Biochemist: The target is a 2Fe-2S ferredoxin-type domain-containing protein: MPNLVVQNLANRVVKVAQGQTLLKALQADYIDWMHACGAKGRCTTCRLVVVEGLQHFGPLTESEEKCRAKGRLNDNERLACQCTLTGGDAIGLVPEQTKLPHLTYTD

The starting antibody Fv is: VH: QITLKESGPTLVKPTQTLTLTCTVSGFSLTDYGVHWIRQPPGKALEWLGVIFWNGPKVYNAAFMSRLTITKDNSKNQVVLTMNNMDPVDTATYYCARTSDDGYNIGYWGQGTLVTVSS VL: DIQMTQSPSSLSASVGDRVTITCKASQDTKGEVAWYQQKPGKAPKLLIYDDDERATGVPDRFSGSGYGTDFTFTISSLQPEDIATYFCQQSYSLRFTFGQGTKLEIK

Computed backbone of the complex, before any changes:
């Protein structure tokens, strides 16, 4: 079962089940993560900046491909509501623009 | 049908506290945040803040010293409280929700004009 | 905070004219820009999101585009019912900011 490490949340470790989106895994660990469009892949507020392990993510979804084609999603970013981990562990961080005020970030 | 409706006083004296209630229907406050936006007569829209589905709040820095947003999920109500009102705070106040197509405002309340005068 | 500078502040045009309104962002928004129409005495209405996507039910004479930090809203053939004030808005940050507005009048 791959682990996601959220670097700027004090290196918090989140287990991600096969086929589980990162957002569902974060929610299962009671980690608040922005998702303004209701996790429908129609916005980028659920972005994860991937620091390490980008090759371990499942394929881009159609929603993610649309965002990337329009320049709304960088090559090192995935949408947490869309993406999965299939090939191993990853390290990511919460973008500055979507940080929530009640959480303490370590960057 | 998604609706938001602002209610509260339409006239407030300077230094008093404004309290406005947004009553929502057609969606759950546990699924969506609610934004407050105001517009002084003849002027630009001014974002005040948001309370998110899980309770966190983000305020416009210019207002954060006198602004509080709270909610009651079971009553479908979001409450704006703004202390120390001044005539420059005369505006139409809107509560609003994001569309299902992104982080933008797809649903607006009708707005309520709040006049601040002595 | 991301500032949105909108121009012109007011505009007068004839029915059938092509109308163009611009907004400039103070920093990168990744195309997370919306345009709203506000008719006198009414709440704003979302017309365009993600710089070029038309909201449901919005006539195709309304369009948007963006390049870098410069965003353009166009009415291809002005109609009498398009008398309104138009606002741009960035939503890349959790804290929304609006342009100053453009009041559109018919000659």
């Amino acid at each position: 079962m791959p682990n996601l490490v959220v670097q700027n949340l004090a290196n918090r470790v989140v287990k991600v089940a096969q086929g589980q989106t990162l957002l569902k895994a974060l929610q299962a660990d009671y980690i608040d993560w922005m998702h303004a469009c209701g996790a429908k892949g129609r916005c980028t507020t659920c972005r994860l900046v991937v620091v390490e392990g980008l090759q371990h993510f499942g394929p881009l979804t159609e929603s993610e491909e649309k965002c990337r084609a329009k320049g709304r999603l960088n090559d090192n970013e995935r949408l947490a509501c869309q993406c999965t981990l299939t090939g191993g562990d990853a390290i990511g961080l919460v973008p500055e623009q979507t940080k929530l005020p009640h959480l303490t970030y370590t960057d | 049908q998604i609706t938001l409706k602002e209610s509260g006083p339409t006239l407030v004296k300077p230094t008093q506290t404004l309290t406005l209630t947004c009553t929502v229907s057609g969606f759950s406050l546990t699924d969506y945040g609610v934004h407050w936006i105001r517009q002084p007569p003849g002027k630009a829209l001014e974002w005040l803040g948001v309370i998110f589905w899980n309770g966190p709040k983000v305020y416009n820095a210019a207002f954060m010293s006198r602004l509080t947003i709270t909610k009651d999920n079971s009553k479908n109500q979001v409450v704006l409280t703004m202390n120390n009102m001044d005539p420059v705070d005369t505006a139409t106040y809107y509560c609003a929700r994001t569309s299902d197509d992104g982080y933008n405002i797809g649903y607006w309340g009708q707005g309520t004009l709040v006049t601040v005068s002595s | 905070d991301i500032q949105m500078t909108q121009s012109p502040s007011s505009l007068s045009a004839s029915v059938g004219d092509r109308v163009t309104i611009t907004c400039k962002a103070s920093q990168d928004t990744k195309g997370e820009v919306a345009w709203y129409q506000q008719k006198p005495g009414k709440a704003p209405k979302l017309l365009i999101y993600d710089d070029d996507e038309r909201a449901t039910g919005v006539p195709d004479r309304f369009s948007g585009s963006g390049y870098g930090t410069d965003f353009t809203f166009t009415i291809s053939s002005l109609q009498p019912e398009d008398i309104a004030t138009y606002f741009c808005q960035q939503s890349y940050s959790l804290r929304f900011t609006f342009g100053q507005g453009t009041k559109l009048e018919i000659k």

All structures and changes in binding here come from computational modelling rather than measurement.

Numbering each chain sequentially, with H: and L: for the antibody's heavy and light chains and no prefix for the target, what does glycine in place of H:Asn54 do?

Structural biologist: It is predicted to impair binding, so the starting design remains the incumbent. In CDR-H2, H:Asn54 rests against Asp32 and hydrogen-bonds to it. Glycine has no side chain to do that, though this candidate's pose is too uncertain to interpret.

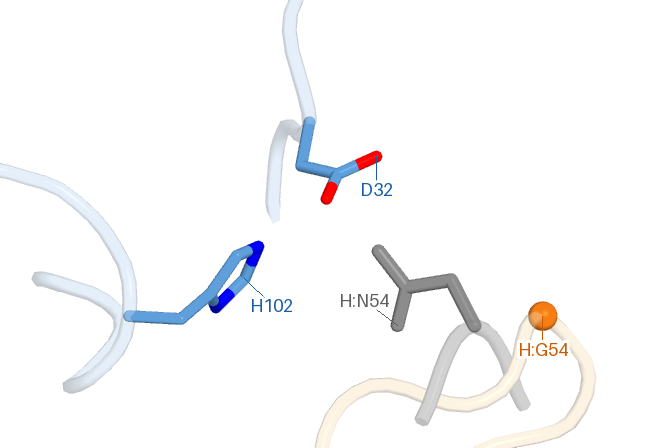
Glycine in place of H:Asn54, with the old residue gray, the new one orange, and the target's Asp32 and His102 blue. Only one of the repeated predictions is pictured each time, with dashes for its possible hydrogen bonds; the discussion ignores those that don't recur across predictions.

Biochemist: And phenylalanine in place of H:Val58, in the same loop?

Structural biologist: That is predicted to improve binding, giving a new incumbent. Valine meets only Pro101, whereas the ring also reaches Met34 and Leu100, probably covering this hydrophobic patch better. The pose shifts too. H:Phe52 trades Leu100 for Ala36, while H:Trp53 leaves Trp33 and Met34 to contact Gly38 and hydrogen-bond to the Ala36 backbone.

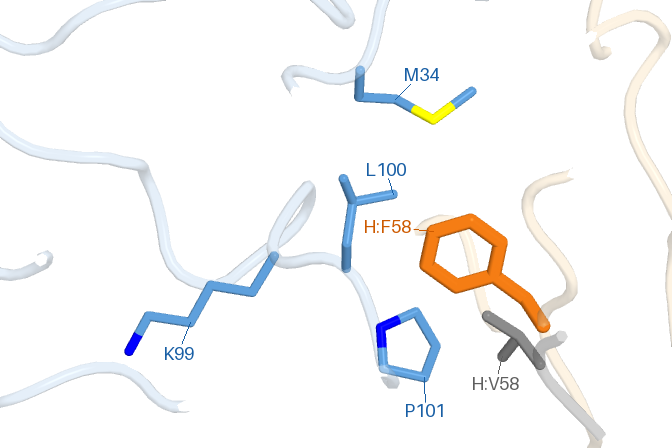
Phenylalanine in place of H:Val58, with Met34, Lys99, Leu100 and Pro101.

Biochemist: What about isoleucine in place of H:Pro56?

Structural biologist: It is predicted to be tolerated, without benefit, and is not kept. In the incumbent, this CDR-H2 proline lies against Met34 and Leu100. Isoleucine, also nonpolar, retains only Leu100.

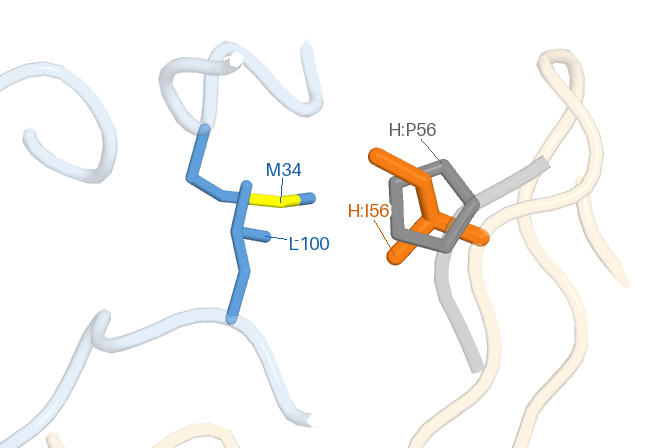
Isoleucine in place of H:Pro56, with Met34 and Leu100.

Biochemist: In CDR-H3, how does glycine in place of H:Asp101 fare?

Structural biologist: The replacement is predicted to be damaging, so aspartate stays. Aspartate only grazes Ala36, Cys37, Arg42 and Cys43, and glycine still brushes the last three. Elsewhere, L:Leu94 loses a backbone hydrogen bond to Gln97, while L:Lys30 and L:Glu32 settle against Arg72. The local contacts explain little; glycine may make the loop too flexible.

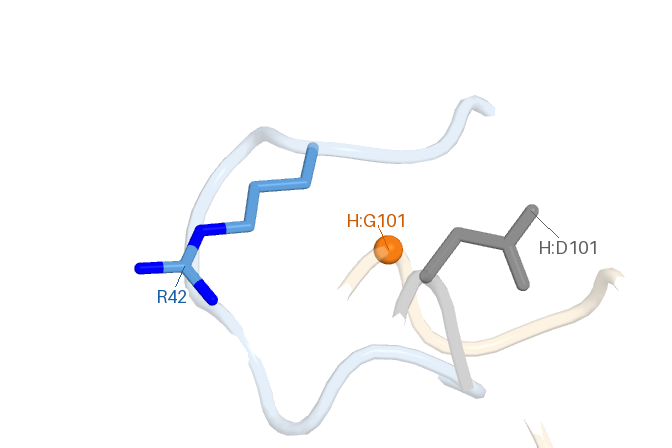
Glycine in place of H:Asp101, with Arg42.

Biochemist: What happens with arginine in place of H:Phe52?

Structural biologist: It is predicted to impair binding severely, and the incumbent stands. The CDR-H2 ring sits on Met34 and Ala36, a nonpolar surface that would plausibly resist a charge. The candidate has no reliable pose, so arginine's contacts are unknown.

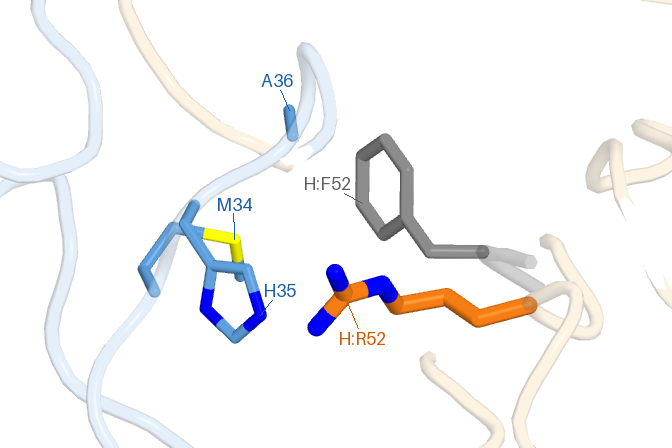
Arginine in place of H:Phe52, with Met34, His35 and Ala36.

Biochemist: And tyrosine in place of L:Lys30, in CDR-L1?

Structural biologist: That is predicted to be highly damaging and is dropped. Lysine hydrogen-bonds to Asn74. Tyrosine does too, and also leans on Arg72 and Asn74, so the contacts do not account for the loss. Removing the positive charge or adding a rigid ring may be responsible.

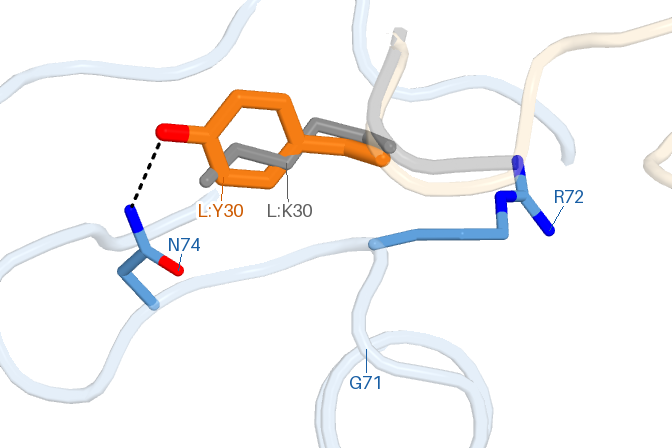
Tyrosine in place of L:Lys30, with Gly71, Arg72 and Asn74.

Biochemist: What does isoleucine in place of H:Phe58 do?

Structural biologist: It is predicted to impair binding, so phenylalanine remains. Like valine, isoleucine reaches Pro101 but misses Met34 and Leu100. The pose moves back toward the starting arrangement, with H:Asn54 regaining its hydrogen bond to Asp32 and H:Trp53 losing its bond to Ala36. Hydrophobicity alone seems insufficient without the ring's reach.

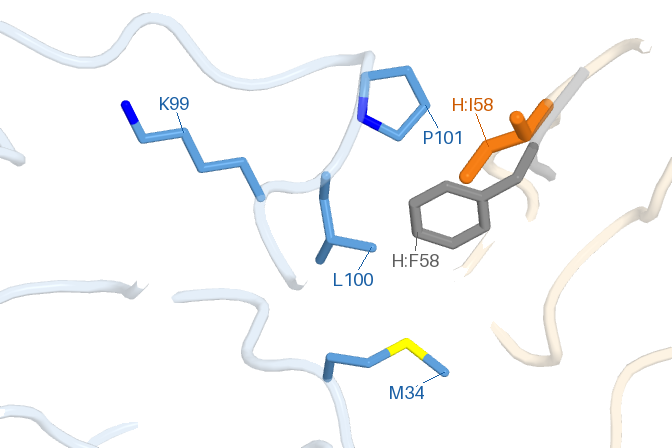
Isoleucine in place of H:Phe58, with Met34, Lys99, Leu100 and Pro101.

Biochemist: How about glutamate in place of H:Asp100?

Structural biologist: This candidate is predicted to be advantageous and becomes the incumbent. The CDR-H3 aspartate hydrogen-bonds through its backbone to Arg42, whereas glutamate only skims that residue. A longer acidic side chain could suit a nearby arginine, but these contacts leave the gain unexplained.

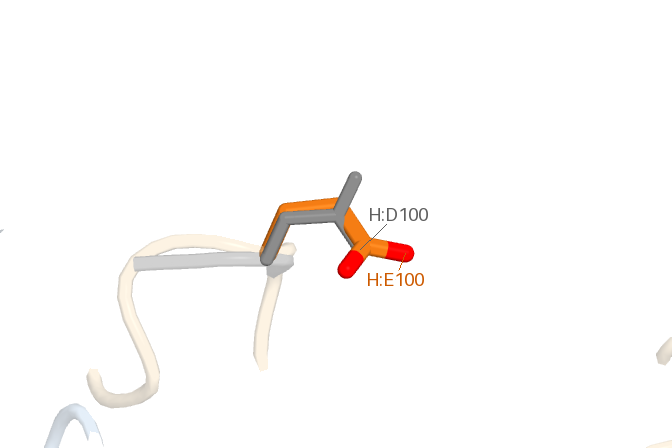
Glutamate in place of H:Asp100, with no target residue near enough to draw.

Biochemist: And arginine in place of L:Lys30?

Structural biologist: It is predicted to improve binding and is carried forward. Lysine's hydrogen bond to Asn74 gives way to a salt bridge with Glu77 and a hydrogen bond to the Arg72 backbone. L:Glu32 also gains a hydrogen bond to Thr44. Arginine's broad charged group can engage several partners, which apparently outweighs its closeness to the positive Arg47.

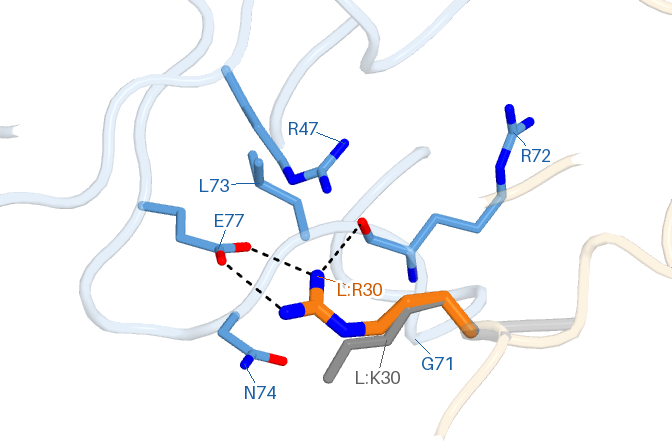
Arginine in place of L:Lys30, with Arg47, Arg72, Asn74 and Glu77.

Biochemist: What comes of tyrosine in place of H:Gly102?

Structural biologist: The replacement is predicted to be damaging, so glycine stays. Glycine lightly touches Ala36 and Cys37. Tyrosine presses against both, plus Arg42 and Cys43, but neighbouring H:Tyr103 loses Ala36. The added contacts may come at the cost of CDR-H3's preferred shape.

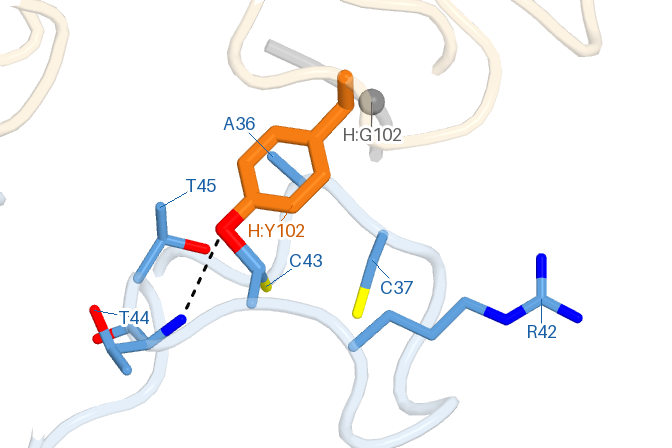
Tyrosine in place of H:Gly102, with Ala36, Cys37, Arg42 and Cys43.

Biochemist: What about a candidate combining isoleucine in place of H:Pro56, leucine in place of H:Tyr103 and isoleucine in place of L:Thr29?

Structural biologist: Together they are predicted to improve binding, and all three enter the incumbent. H:Ile56 contacts Met34 and Leu100, as proline does. In CDR-H3, H:Leu103 keeps tyrosine's contact with Ala36 and exchanges Cys43 for Thr45. In CDR-L1, neither L:Thr29 nor L:Ile29 touches the target consistently.

Elsewhere, H:Trp53 gains a hydrogen bond to the His35 backbone, and framework residue L:Tyr67 meets Gly71 and bonds to its backbone. H:Phe58 loses Met34, and L:Tyr92 loses Arg47. No single replacement can take the credit, although H:Ile56 alone is neutral in an earlier incumbent.

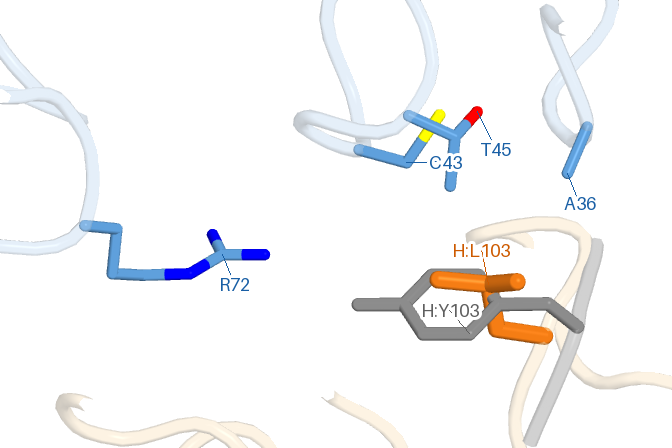
Leucine in place of H:Tyr103, with Ala36, Cys43, Thr45 and Arg72.

Biochemist: How does asparagine in place of L:Arg30 fare?

Structural biologist: It is predicted to impair binding, so arginine is retained. Asparagine still lies against Arg72 but loses the hydrogen bond to its backbone and the Glu77 salt bridge, probably because it is short and neutral. L:Tyr67 also lets go of Gly71, and some new packing elsewhere apparently fails to compensate.

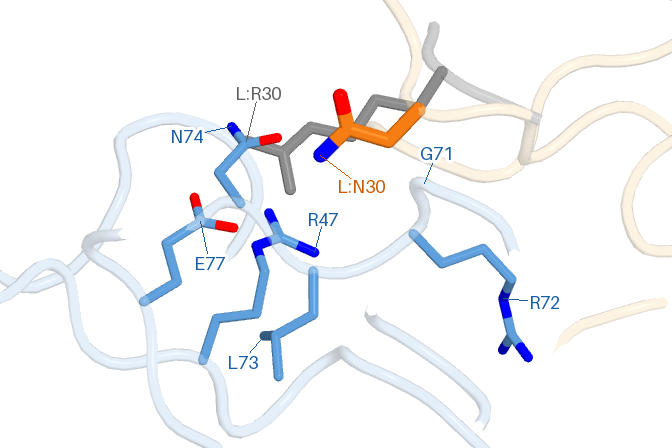
Asparagine in place of L:Arg30, with Arg47, Gly71, Arg72 and Glu77.

Biochemist: And arginine in place of L:Glu53, in CDR-L2?

Structural biologist: That is predicted to be tolerated, leaving the incumbent unchanged. Glutamate forms a salt bridge with Lys70, while arginine finds no lasting partner. The bridge seems dispensable, perhaps because L:Asp52 also pairs with Lys70.

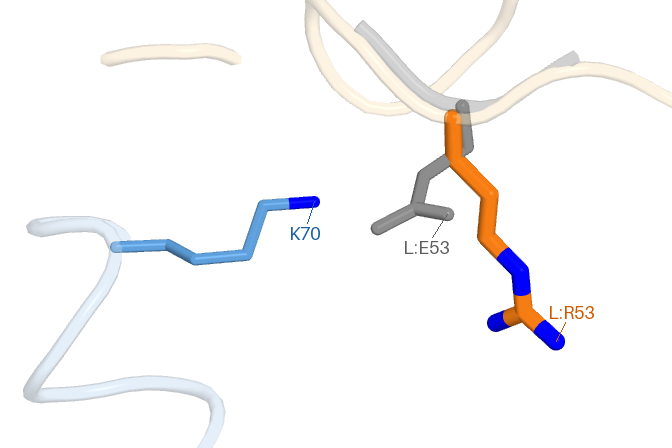
Arginine in place of L:Glu53, with Lys70.

Biochemist: What does aspartate in place of H:Gly102 do?

Structural biologist: It is predicted to be damaging and is set aside. Glycine's faint contact with Ala36 and Cys37 becomes a faint one with Arg42. Meanwhile, the incumbent's salt bridge from H:Glu100 to Arg42 disappears, as does the bond from H:Trp53 to His35. Since tyrosine also loses here, the loop may need glycine's small size or backbone freedom.

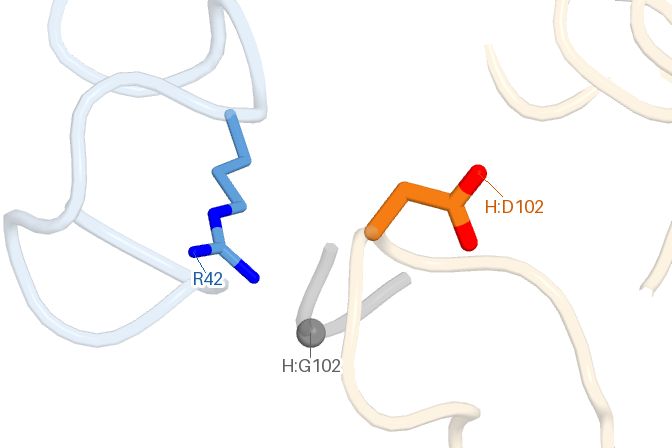
Aspartate in place of H:Gly102, with Arg42 and the old binder superimposed on the new pose.

Biochemist: How about arginine in place of L:Asp50?

Structural biologist: This CDR-L2 charge reversal is predicted to be tolerated but is not adopted. Aspartate forms a salt bridge with Arg72 and hydrogen-bonds through its backbone to Lys70. Arginine instead lies along Arg72 and bonds to the Arg42 backbone, which may offset both the lost bridge and the repulsion between like charges.

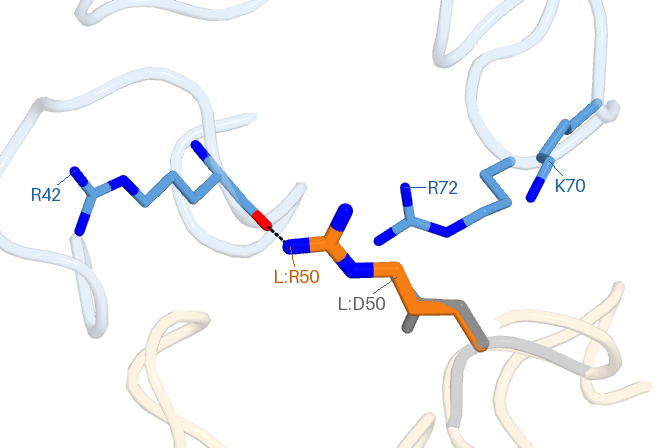
Arginine in place of L:Asp50, with Arg42, Lys70 and Arg72.

Biochemist: And phenylalanine in place of L:Arg30?

Structural biologist: It is predicted to impair binding greatly, so the incumbent holds. The ring merely brushes Gly71, Arg72 and Asn74, and cannot reproduce arginine's salt bridge or hydrogen bond. L:Tyr67 loses Gly71, and H:Trp53 its bond to His35. Taken with tyrosine, this suggests that aromatic rings suit this polar site poorly.

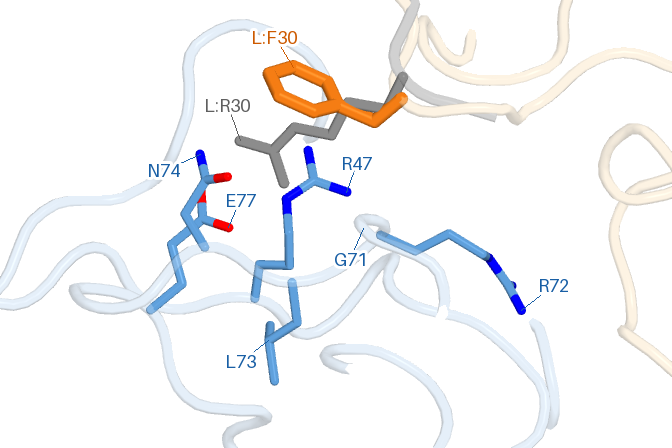
Phenylalanine in place of L:Arg30, with Gly71, Arg72, Asn74 and Glu77.

Biochemist: Which design comes out best overall?

Structural biologist: The incumbent carrying H:Ile56, H:Phe58, H:Glu100, H:Leu103, L:Ile29 and L:Arg30. It is predicted to bind far better than the starting design, with a confidently modelled interface. Its sequence is: VH: QITLKESGPTLVKPTQTLTLTCTVSGFSLTDYGVHWIRQPPGKALEWLGVIFWNGIKFYNAAFMSRLTITKDNSKNQVVLTMNNMDPVDTATYYCARTSEDGLNIGYWGQGTLVTVSS VL: DIQMTQSPSSLSASVGDRVTITCKASQDIRGEVAWYQQKPGKAPKLLIYDDDERATGVPDRFSGSGYGTDFTFTISSLQPEDIATYFCQQSYSLRFTFGQGTKLEIK

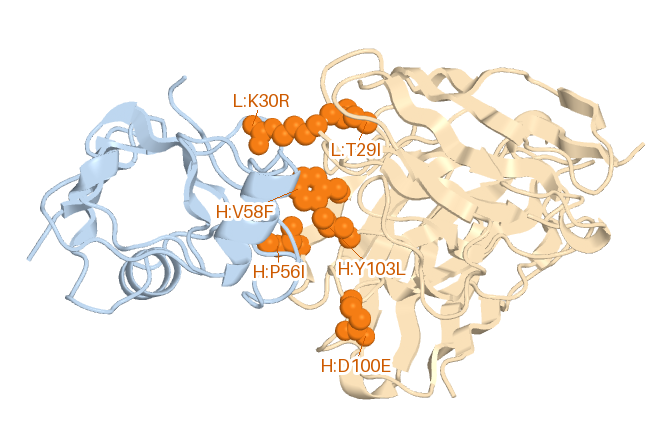
The final complex, with the target pale blue, the binder pale orange and side chains that differ from the start as orange spheres.

Biochemist: So what does this target want from a binder?

Structural biologist: The predictions favor nonpolar heavy-chain side chains over Met34, Ala36, Leu100 and Pro101. H:Phe58 does better than valine or isoleucine, and H:Phe52 far better than arginine. H:Ile56 and H:Leu103 share that surface, though their individual benefit is unproven. Nearby, H:Trp53 hydrogen-bonds to the target backbone, and the acidic H:Glu100 pairs with Arg42.

On the light chain, they favor a long, positive hydrogen-bond donor, L:Arg30, reaching Glu77 and the Arg72 backbone. Acidic residues face Lys70 and Arg72, although L:Asp50 and L:Glu53 each tolerate arginine.

They argue against an aromatic ring or asparagine in place of L:Arg30, glycine in place of H:Asn54 or H:Asp101, and enlarging H:Gly102, even when the larger side chain touches more of the target.